# Side-chain replacements in a nanobody against 8-oxo-dGTP diphosphatase

The target is 8-oxo-dGTP diphosphatase from Bacteroidota: MYIPILVTAAIIKKESKILIGKRAPNRHLAGYWEFPGGKMETGETPQECLKREIKEELGIIIKVNDFFMENEHQYDQKMIYLKAFECEYVSGEIVLKDHDQIEWVEVSEFVNFEFAAADIPFINALNGE

The starting nanobody, numbered sequentially along its chain, is: QVQLVESGGGLVQAGGSLRLSCAASGFTLNDYMMAWFRRAPGKEREFVAAIAEGWGGTFYTDSVKGRFTISRDHAKNTVSLQMNSLRPEDTAVYYCAAVPYRKDQDEPTYYWGQGTRVTVSA

Predicted complex (target, then binder):
Amino acid sequence: MYIPILVTAAIIKKESKILIGKRAPNRHLAGYWEFPGGKMETGETPQECLKREIKEELGIIIKVNDFFMENEHQYDQKMIYLKAFECEYVSGEIVLKDHDQIEWVEVSEFVNFEFAAADIPFINALNGE
Amino acid sequence: QVQLVESGGGLVQAGGSLRLSCAASGFTLNDYMMAWFRRAPGKEREFVAAIAEGWGGTFYTDSVKGRFTISRDHAKNTVSLQMNSLRPEDTAVYYCAAVPYRKDQDEPTYYWGQGTRVTVSA
Repeated sequence: MYIPILVTAAIIKKESKILIGKRAPNRHLAGYWEFPGGKMETGETPQECLKREIKEELGIIIKVNDFFMENEHQYDQKMIYLKAFECEYVSGEIVLKDHDQIEWVEVSEFVNFEFAAADIPFINALNGE
Repeated sequence: QVQLVESGGGLVQAGGSLRLSCAASGFTLNDYMMAWFRRAPGKEREFVAAIAEGWGGTFYTDSVKGRFTISRDHAKNTVSLQMNSLRPEDTAVYYCAAVPYRKDQDEPTYYWGQGTRVTVSA
């Protein structure tokens, strides 16, 4: 019995680079890389959710731009419905709370990272697919 | 306090249509994901469809995609399930549910209606 879990993801750009984060050791799919984001709360828009989650997780301020892409992914006993938005870094120093590591990377460098399965469609789309 | 009352069930021949309705009271629809579940005889309750207006989407289990449509009417504080091209395997008791968008726990507290029976004859 599964109702989709609604999750947002931020494709945060600073100049030519995109922010990715490595999932902390105590999380599901620990060690895999992802676009940061989180679960939507009551009364939020996806944009409000992203601003809140990114500030909570990374301590930075972002501007949320256009909807990028969505993906539905089955993890074991959970169905995740993920919406990704194009975002811009605005300000702040990154403070890691839920990620083991972060990197600012060019799209061409994505091949060097192992991403969570739910994020792979976004990786493909960013590569021009 | 939260109350959900389903209606619109009945007996219909295969290929026919039914429209289920769920009247909600005691809360604001925008604060919840509204969903339909069903339980066929001898089976577990299964997800059918959901609508999350703040998120901007509707969701359907694969077996009903293209045949069922979930919708809201804010003026009437109701959620509906239009069921077209019905099949005998759609026979079940259909339940309306209100589900909070997020919880600290893995299993959110659902609010359930009493259910309405749908029987699809061959």

Nothing here comes from an assay; every structure and every effect on binding is a model's prediction.

## Trial 1: F59→L

The binder's F59, in CDR2, rests against the target's P4, L6 and Y81. Leucine keeps the position hydrophobic but removes the ring. My read on the prediction for F59→L is a probable loss in affinity.

The variant cannot be placed reliably on the target, so its contacts are unknown. A flat ring may cover this patch better than a branched side chain does. The starting design remains the parent, the best design so far, on which the next replacement is made.

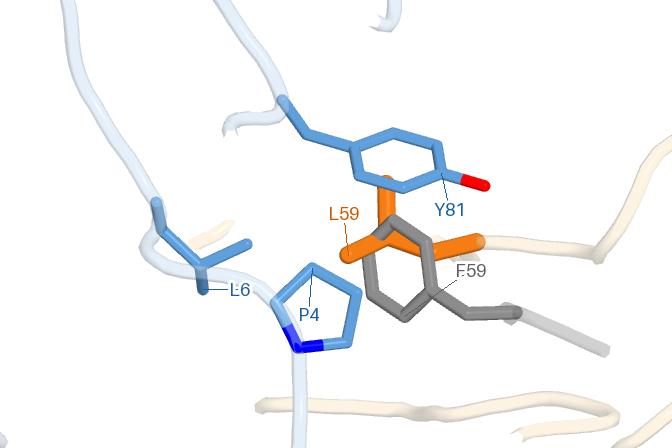
F59→L beside the target's P4, L6 and Y81, with the old side chain gray, the new one orange and target residues blue. The close-ups each come from a single predicted structure, whose polar contacts are dashed; the description keeps to bonds found in a majority of the models.

## Trial 2: P100→R

P100, in the binder's CDR3, has no lasting contact with the target. As modelled, P100→R likely favors complex formation.

R100 lies against the target's T42, and its neighbor Y101 trades packing on target L6 and T42 for hydrogen bonds to the backbone of target P4 and T42. Contact with target M1 passes from the binder's F37 to F47. The gain could come from arginine itself or from freeing the loop of proline's rigidity. This variant becomes the parent.

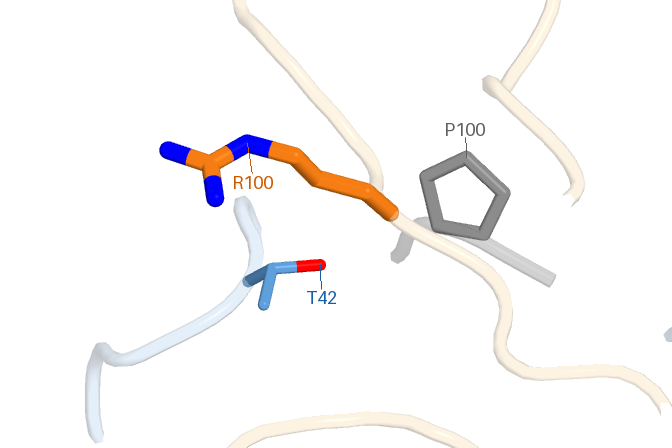
P100→R beside the target's T42.

## Trial 3: W55→Q

The binder's W55, in CDR2, touches target L6, V7, T8, M40, Y81 and K83, and its backbone hydrogen-bonds to K83. Glutamine is smaller and polar. The W55→Q form is predicted to grip the target less tightly.

Q55 finds no consistent partner, while the binder's E53 gains a hydrogen bond to the backbone of target G43. That bond apparently cannot repay the loss of a large, mostly nonpolar contact. The parent keeps W55.

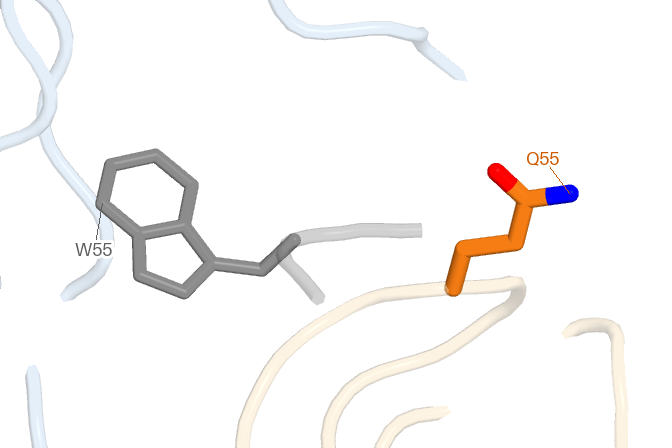
W55→Q, with the old binder laid onto the new pose and no target residue near enough to draw.

## Trial 4: Y110→D

Y110, in the binder's CDR3, leans on the target's I3. Aspartate puts a short, charged group in place of the ring. The Y110→D change is predicted to hurt binding badly.

No dependable structure of the complex emerges. A plausible reason is that a carboxylate prefers water to an isoleucine side chain. The replacement is dropped.

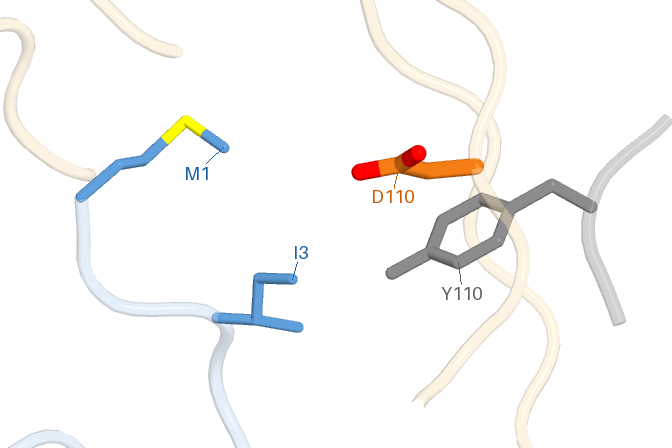
Y110→D near the target's M1 and I3.

## Trial 5: W55→M

Methionine, flexible and nonpolar, replaces the binder tryptophan that spans target L6, V7, T8, M40, Y81 and K83. The computed effect of W55→M on binding is detrimental.

Like glutamine, methionine holds no stable contact here. This suggests that the patch needs a broad, rigid surface as well as a hydrophobic one. The parent is unchanged.

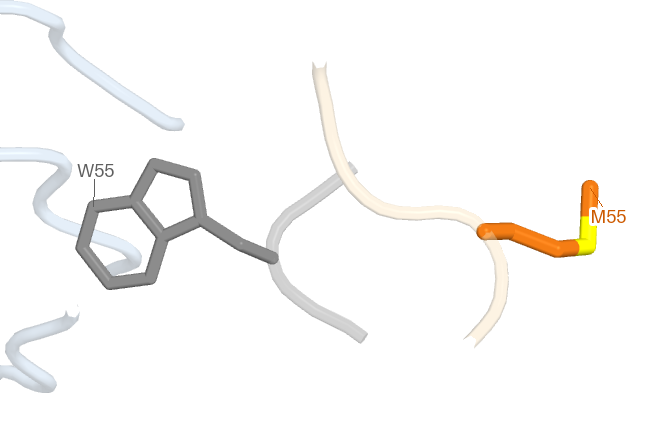
W55→M, with the old binder superimposed on the new pose and no target residue within drawing range.

## Trial 6: W55→F

Phenylalanine offers a single ring where the binder's W55 lays two against the target patch around L6, M40 and Y81. My read on the modelled W55→F is that it probably makes no real difference.

F55 keeps target L6, V7, M40, Y81 and K83, along with the backbone hydrogen bond. It lets go of T8, and the binder's F47 loses target M1. Set beside glutamine and methionine, this implies that an aromatic ring is the important feature. With no clear gain, W55 stays.

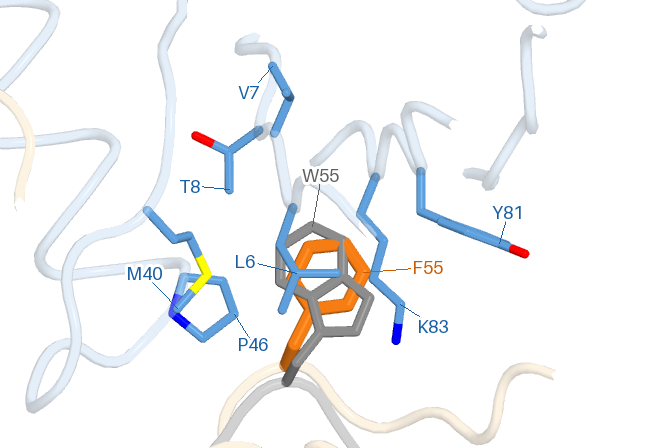
W55→F among the target's L6, V7, T8, M40, P46, Y81 and K83.

## Trial 7: Y101→V

The binder's Y101, in CDR3, touches target E41 and hydrogen-bonds to the backbone of target P4, while its own backbone bonds to target T42. In the model, Y101→V likely favors complex formation.

V101 preserves the bonds to T42 and now meets target K39. The binder's K103 gains packing and a salt bridge with target E53, and the backbone of binder Q105 bonds to K39, although W55 loses target T8. The compact valine may let CDR3 settle where its neighbors can reach the target. V101 joins R100 in the parent.

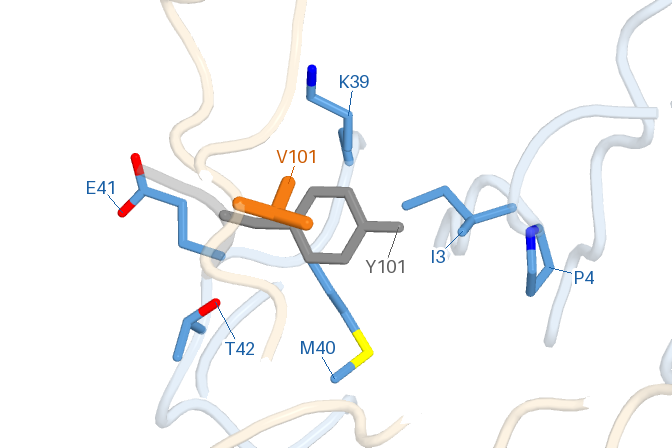
Y101→V with the target's I3, P4, K39, M40, E41 and T42.

## Trial 8: Q105→Y

Q105, in the binder's CDR3, reaches target K39 through a backbone hydrogen bond. The Q105→Y form is expected to hold the target far less tightly.

The model settles on no trustworthy pose, so contacts cannot explain the loss. A residue that bonds through its backbone may still have little room for a bulky side chain. Q105 is retained.

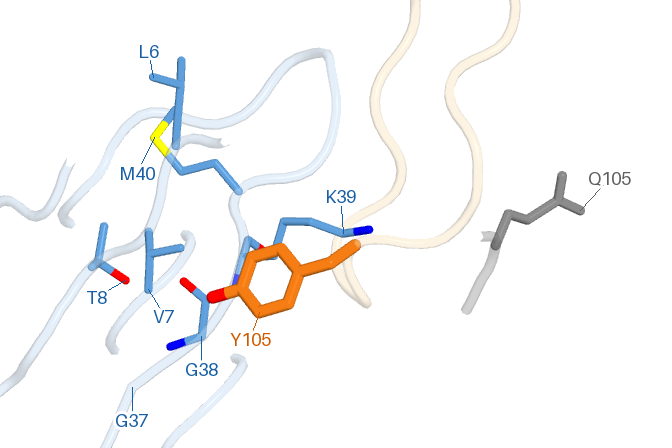
Q105→Y, laid onto the earlier design's pose, near the target's L6 to T8 and G37 to M40.

## Trial 9: V101→R

The binder's V101 sits against target K39 and bonds through its backbone to target T42. Changing it to the long, positive arginine hurts predicted binding severely.

R101 keeps the T42 bonds but contacts target L6 instead of K39. The binder's Q105 loses its bond to K39, and its M33 loses target P4. Since valine outperforms both tyrosine and arginine, a small side chain seems to fit best, and repulsion from K39 may add to arginine's cost. V101 stays.

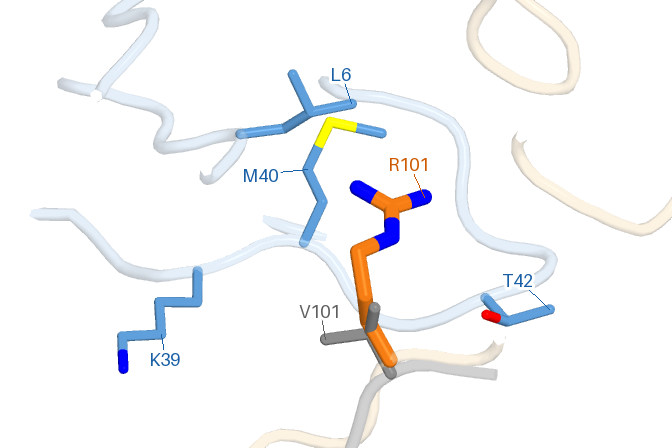
V101→R with the target's L6, K39, M40 and T42.

## Trial 10: Y110→W

Tryptophan enlarges the ring that the binder's Y110 presents to target I3. The predicted effect of Y110→W on binding is unfavorable.

W110 touches both M1 and I3 of the target. However, the binder's F47 loses I3, and its V101 and Q105 both lose target K39. The larger ring appears to win a local contact by disturbing the fit elsewhere. The parent keeps Y110.

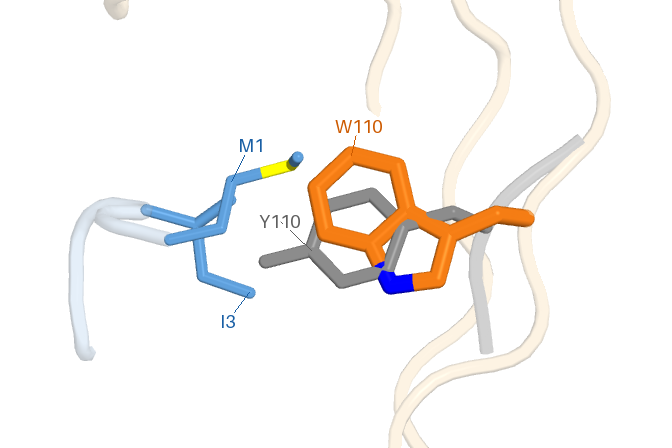
Y110→W beside the target's M1 and I3.

## Trial 11: R102→K

R102, in the binder's CDR3, only grazes target K39 and E41. Lysine preserves its positive charge. I read the prediction for R102→K as probably no real change in affinity.

K102 brushes the same residues, and the binder's V99 picks up target I3. Either basic side chain seems adequate for so light a contact. R102 stays.

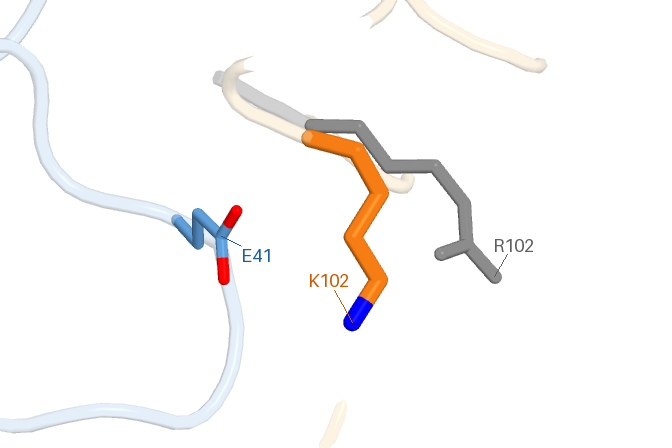
R102→K beside the target's E41.

## Trial 12: P108→N

The binder's P108, also in CDR3, rests on target I3. As computed, P108→N likely leaves complex formation unaffected.

N108 only skims target I3 and K39, and the binder's V101 no longer presses on K39. The proline contact may be dispensable because other binder residues also cover I3. The parent is unchanged.

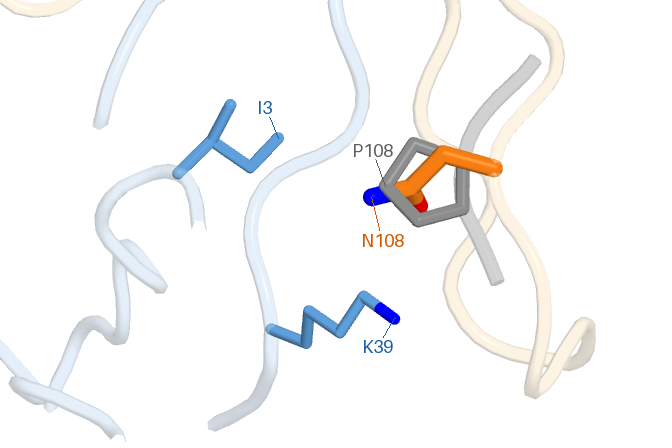
P108→N near the target's I3 and K39.

## Trial 13: A52→D

A52, in the binder's CDR2, makes only glancing contact with target L6. Aspartate adds bulk and a negative charge. The A52→D form is predicted to grip the target more tightly.

D52 now sits against L6. In CDR3, R102 gains packing with target E41 and hydrogen bonds to T42, including its backbone. Meanwhile W55 loses target V7, and Q105 loses its bond to target K39. Aspartate is an unlikely partner for leucine, so the benefit may be indirect, through better seating of CDR3. D52 is carried forward with R100 and V101.

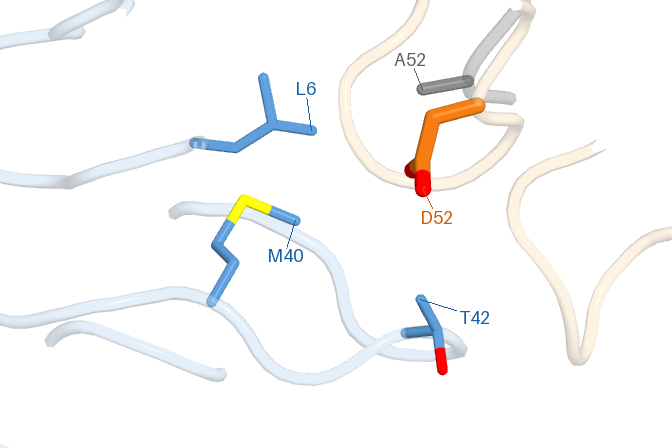
A52→D with the target's L6, M40 and T42.

## Trial 14: D106→P

The binder's D106, in CDR3, has no persistent partner on the target. Proline removes its charge and restricts the backbone. The D106→P change is neutral for predicted binding.

P106 does not engage the target either, which suggests that this position contributes little to the interface. D106 stays.

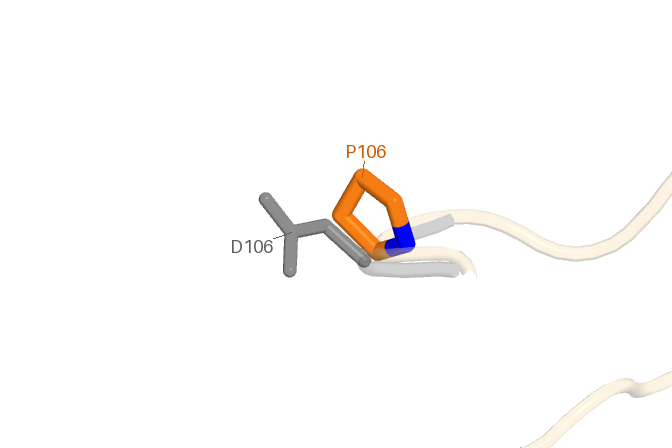
D106→P, with no target residue close enough to show.

## Trial 15: Y110→E

Glutamate, an acid with more reach than aspartate, replaces the binder tyrosine lying on target I3. The modelled effect of Y110→E on binding is strongly detrimental.

E110 makes no lasting contact. The binder's M33 loses target I3, and its F47 loses Y2 and I3, although R100 regains packing with target T42. The tyrosine seems to support a whole hydrophobic cluster around the target's N-terminus. The parent keeps it.

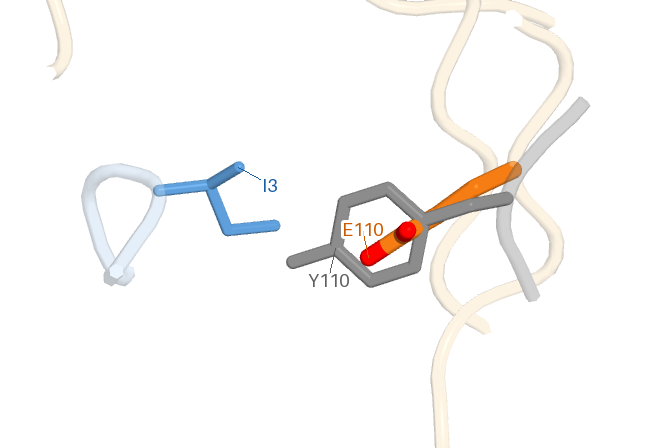
Y110→E near the target's I3.

## Trial 16: F59→I

The binder's F59 still covers target P4, L6 and Y81. Isoleucine is nonpolar and branches close to the backbone. My read on the computed F59→I is a probable drop in affinity.

I59 reaches P4 and Y81 but misses L6. The binder's M33 and A50 also lose target P4, and F47 loses target Y2. Together with the leucine result, this points to a need for the ring's reach and shape. F59 stays.

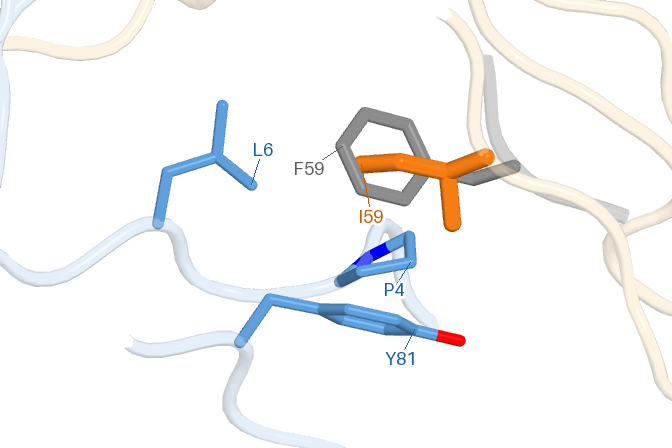
F59→I beside the target's P4, L6 and Y81.

## Trial 17: Y110→W with D52 present

The binder's Y110, on target I3, is again replaced by tryptophan, now in a parent carrying D52. By prediction, Y110→W likely disfavors complex formation, and by a wide margin.

This time there is no reliable pose to inspect. Perhaps the arrangement with D52 leaves even less room for the larger ring; the cost of a replacement can depend on the parent that receives it. Y110 is retained.

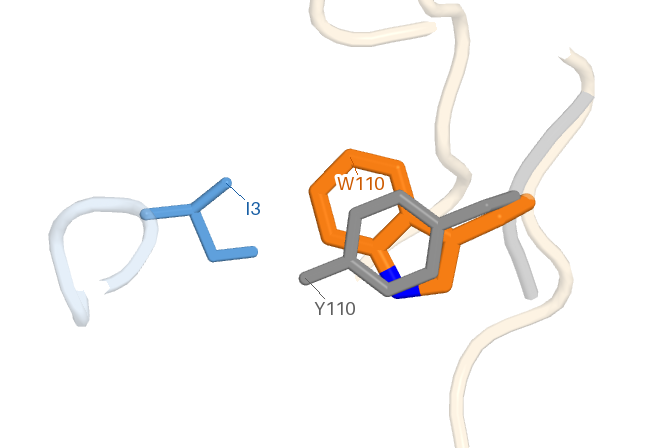
Y110→W, laid onto the earlier design's pose, beside the target's I3.

## Trial 18: R100→D

In this parent, the binder's R100 touches target T42 only lightly. Aspartate shortens the side chain and reverses its charge. The R100→D form is expected to grip the target much less tightly.

The variant has no credible docked structure. Repulsion from the target's E41 and E44, which flank T42, is one possible cause, and a change in CDR3 shape is another. Evidently a light contact does not make a position free to vary. R100 stays.

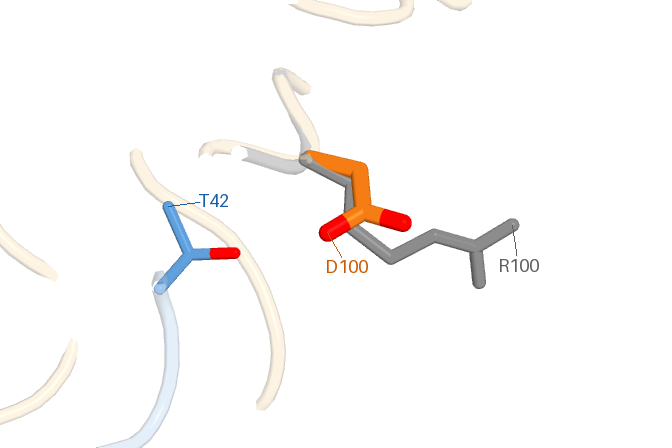
R100→D, laid onto the earlier design's pose, near the target's T42.

## The resulting design

The best design overall carries A52→D, P100→R and Y101→V: QVQLVESGGGLVQAGGSLRLSCAASGFTLNDYMMAWFRRAPGKEREFVAAIDEGWGGTFYTDSVKGRFTISRDHAKNTVSLQMNSLRPEDTAVYYCAAVRVRKDQDEPTYYWGQGTRVTVSA

It is predicted to bind far better than the starting nanobody, and its interface is modelled with confidence.

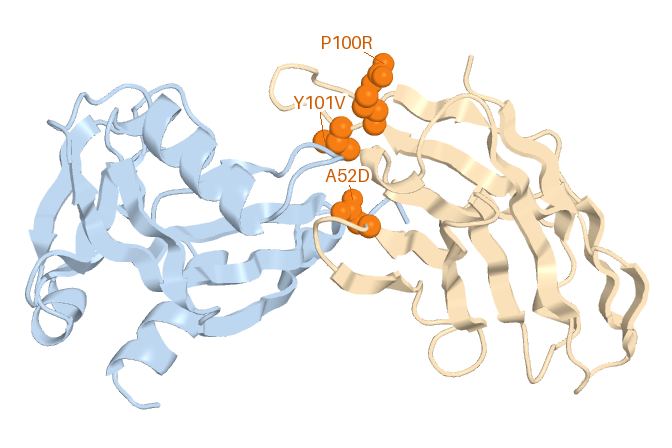
The whole final complex, with the target pale blue, the binder pale orange and the side chains of D52, R100 and V101 as orange spheres.

## What this target wants from a binder

The predictions favor aromatic rings in CDR2 against the target surface around L6 and Y81: tryptophan or phenylalanine at binder position 55, and phenylalanine at 59. They also favor a hydrophobic cluster around target I3, formed by the binder's M33, F37, F47, V99, P108 and Y110. At 110, tyrosine fares better than either acid or the larger tryptophan.

Along target K39 to T42, the favored CDR3 has arginine at 100, a compact valine at 101 with its backbone bonded to T42, and glutamine at 105. The binder's R102 also bonds to T42, and its K103 forms salt bridges with target E53 and E56, despite lying near the positive R52. Aspartate at binder position 52 appears to support this arrangement. Positions 102, 106 and 108 each tolerate the one replacement tried, although lysine at 102 is tested only before R102 gains its hydrogen bonds.

The predictions argue against removing the rings at binder positions 55 and 59, placing acids at 100 or 110, and adding bulk at 101, 105 or 110.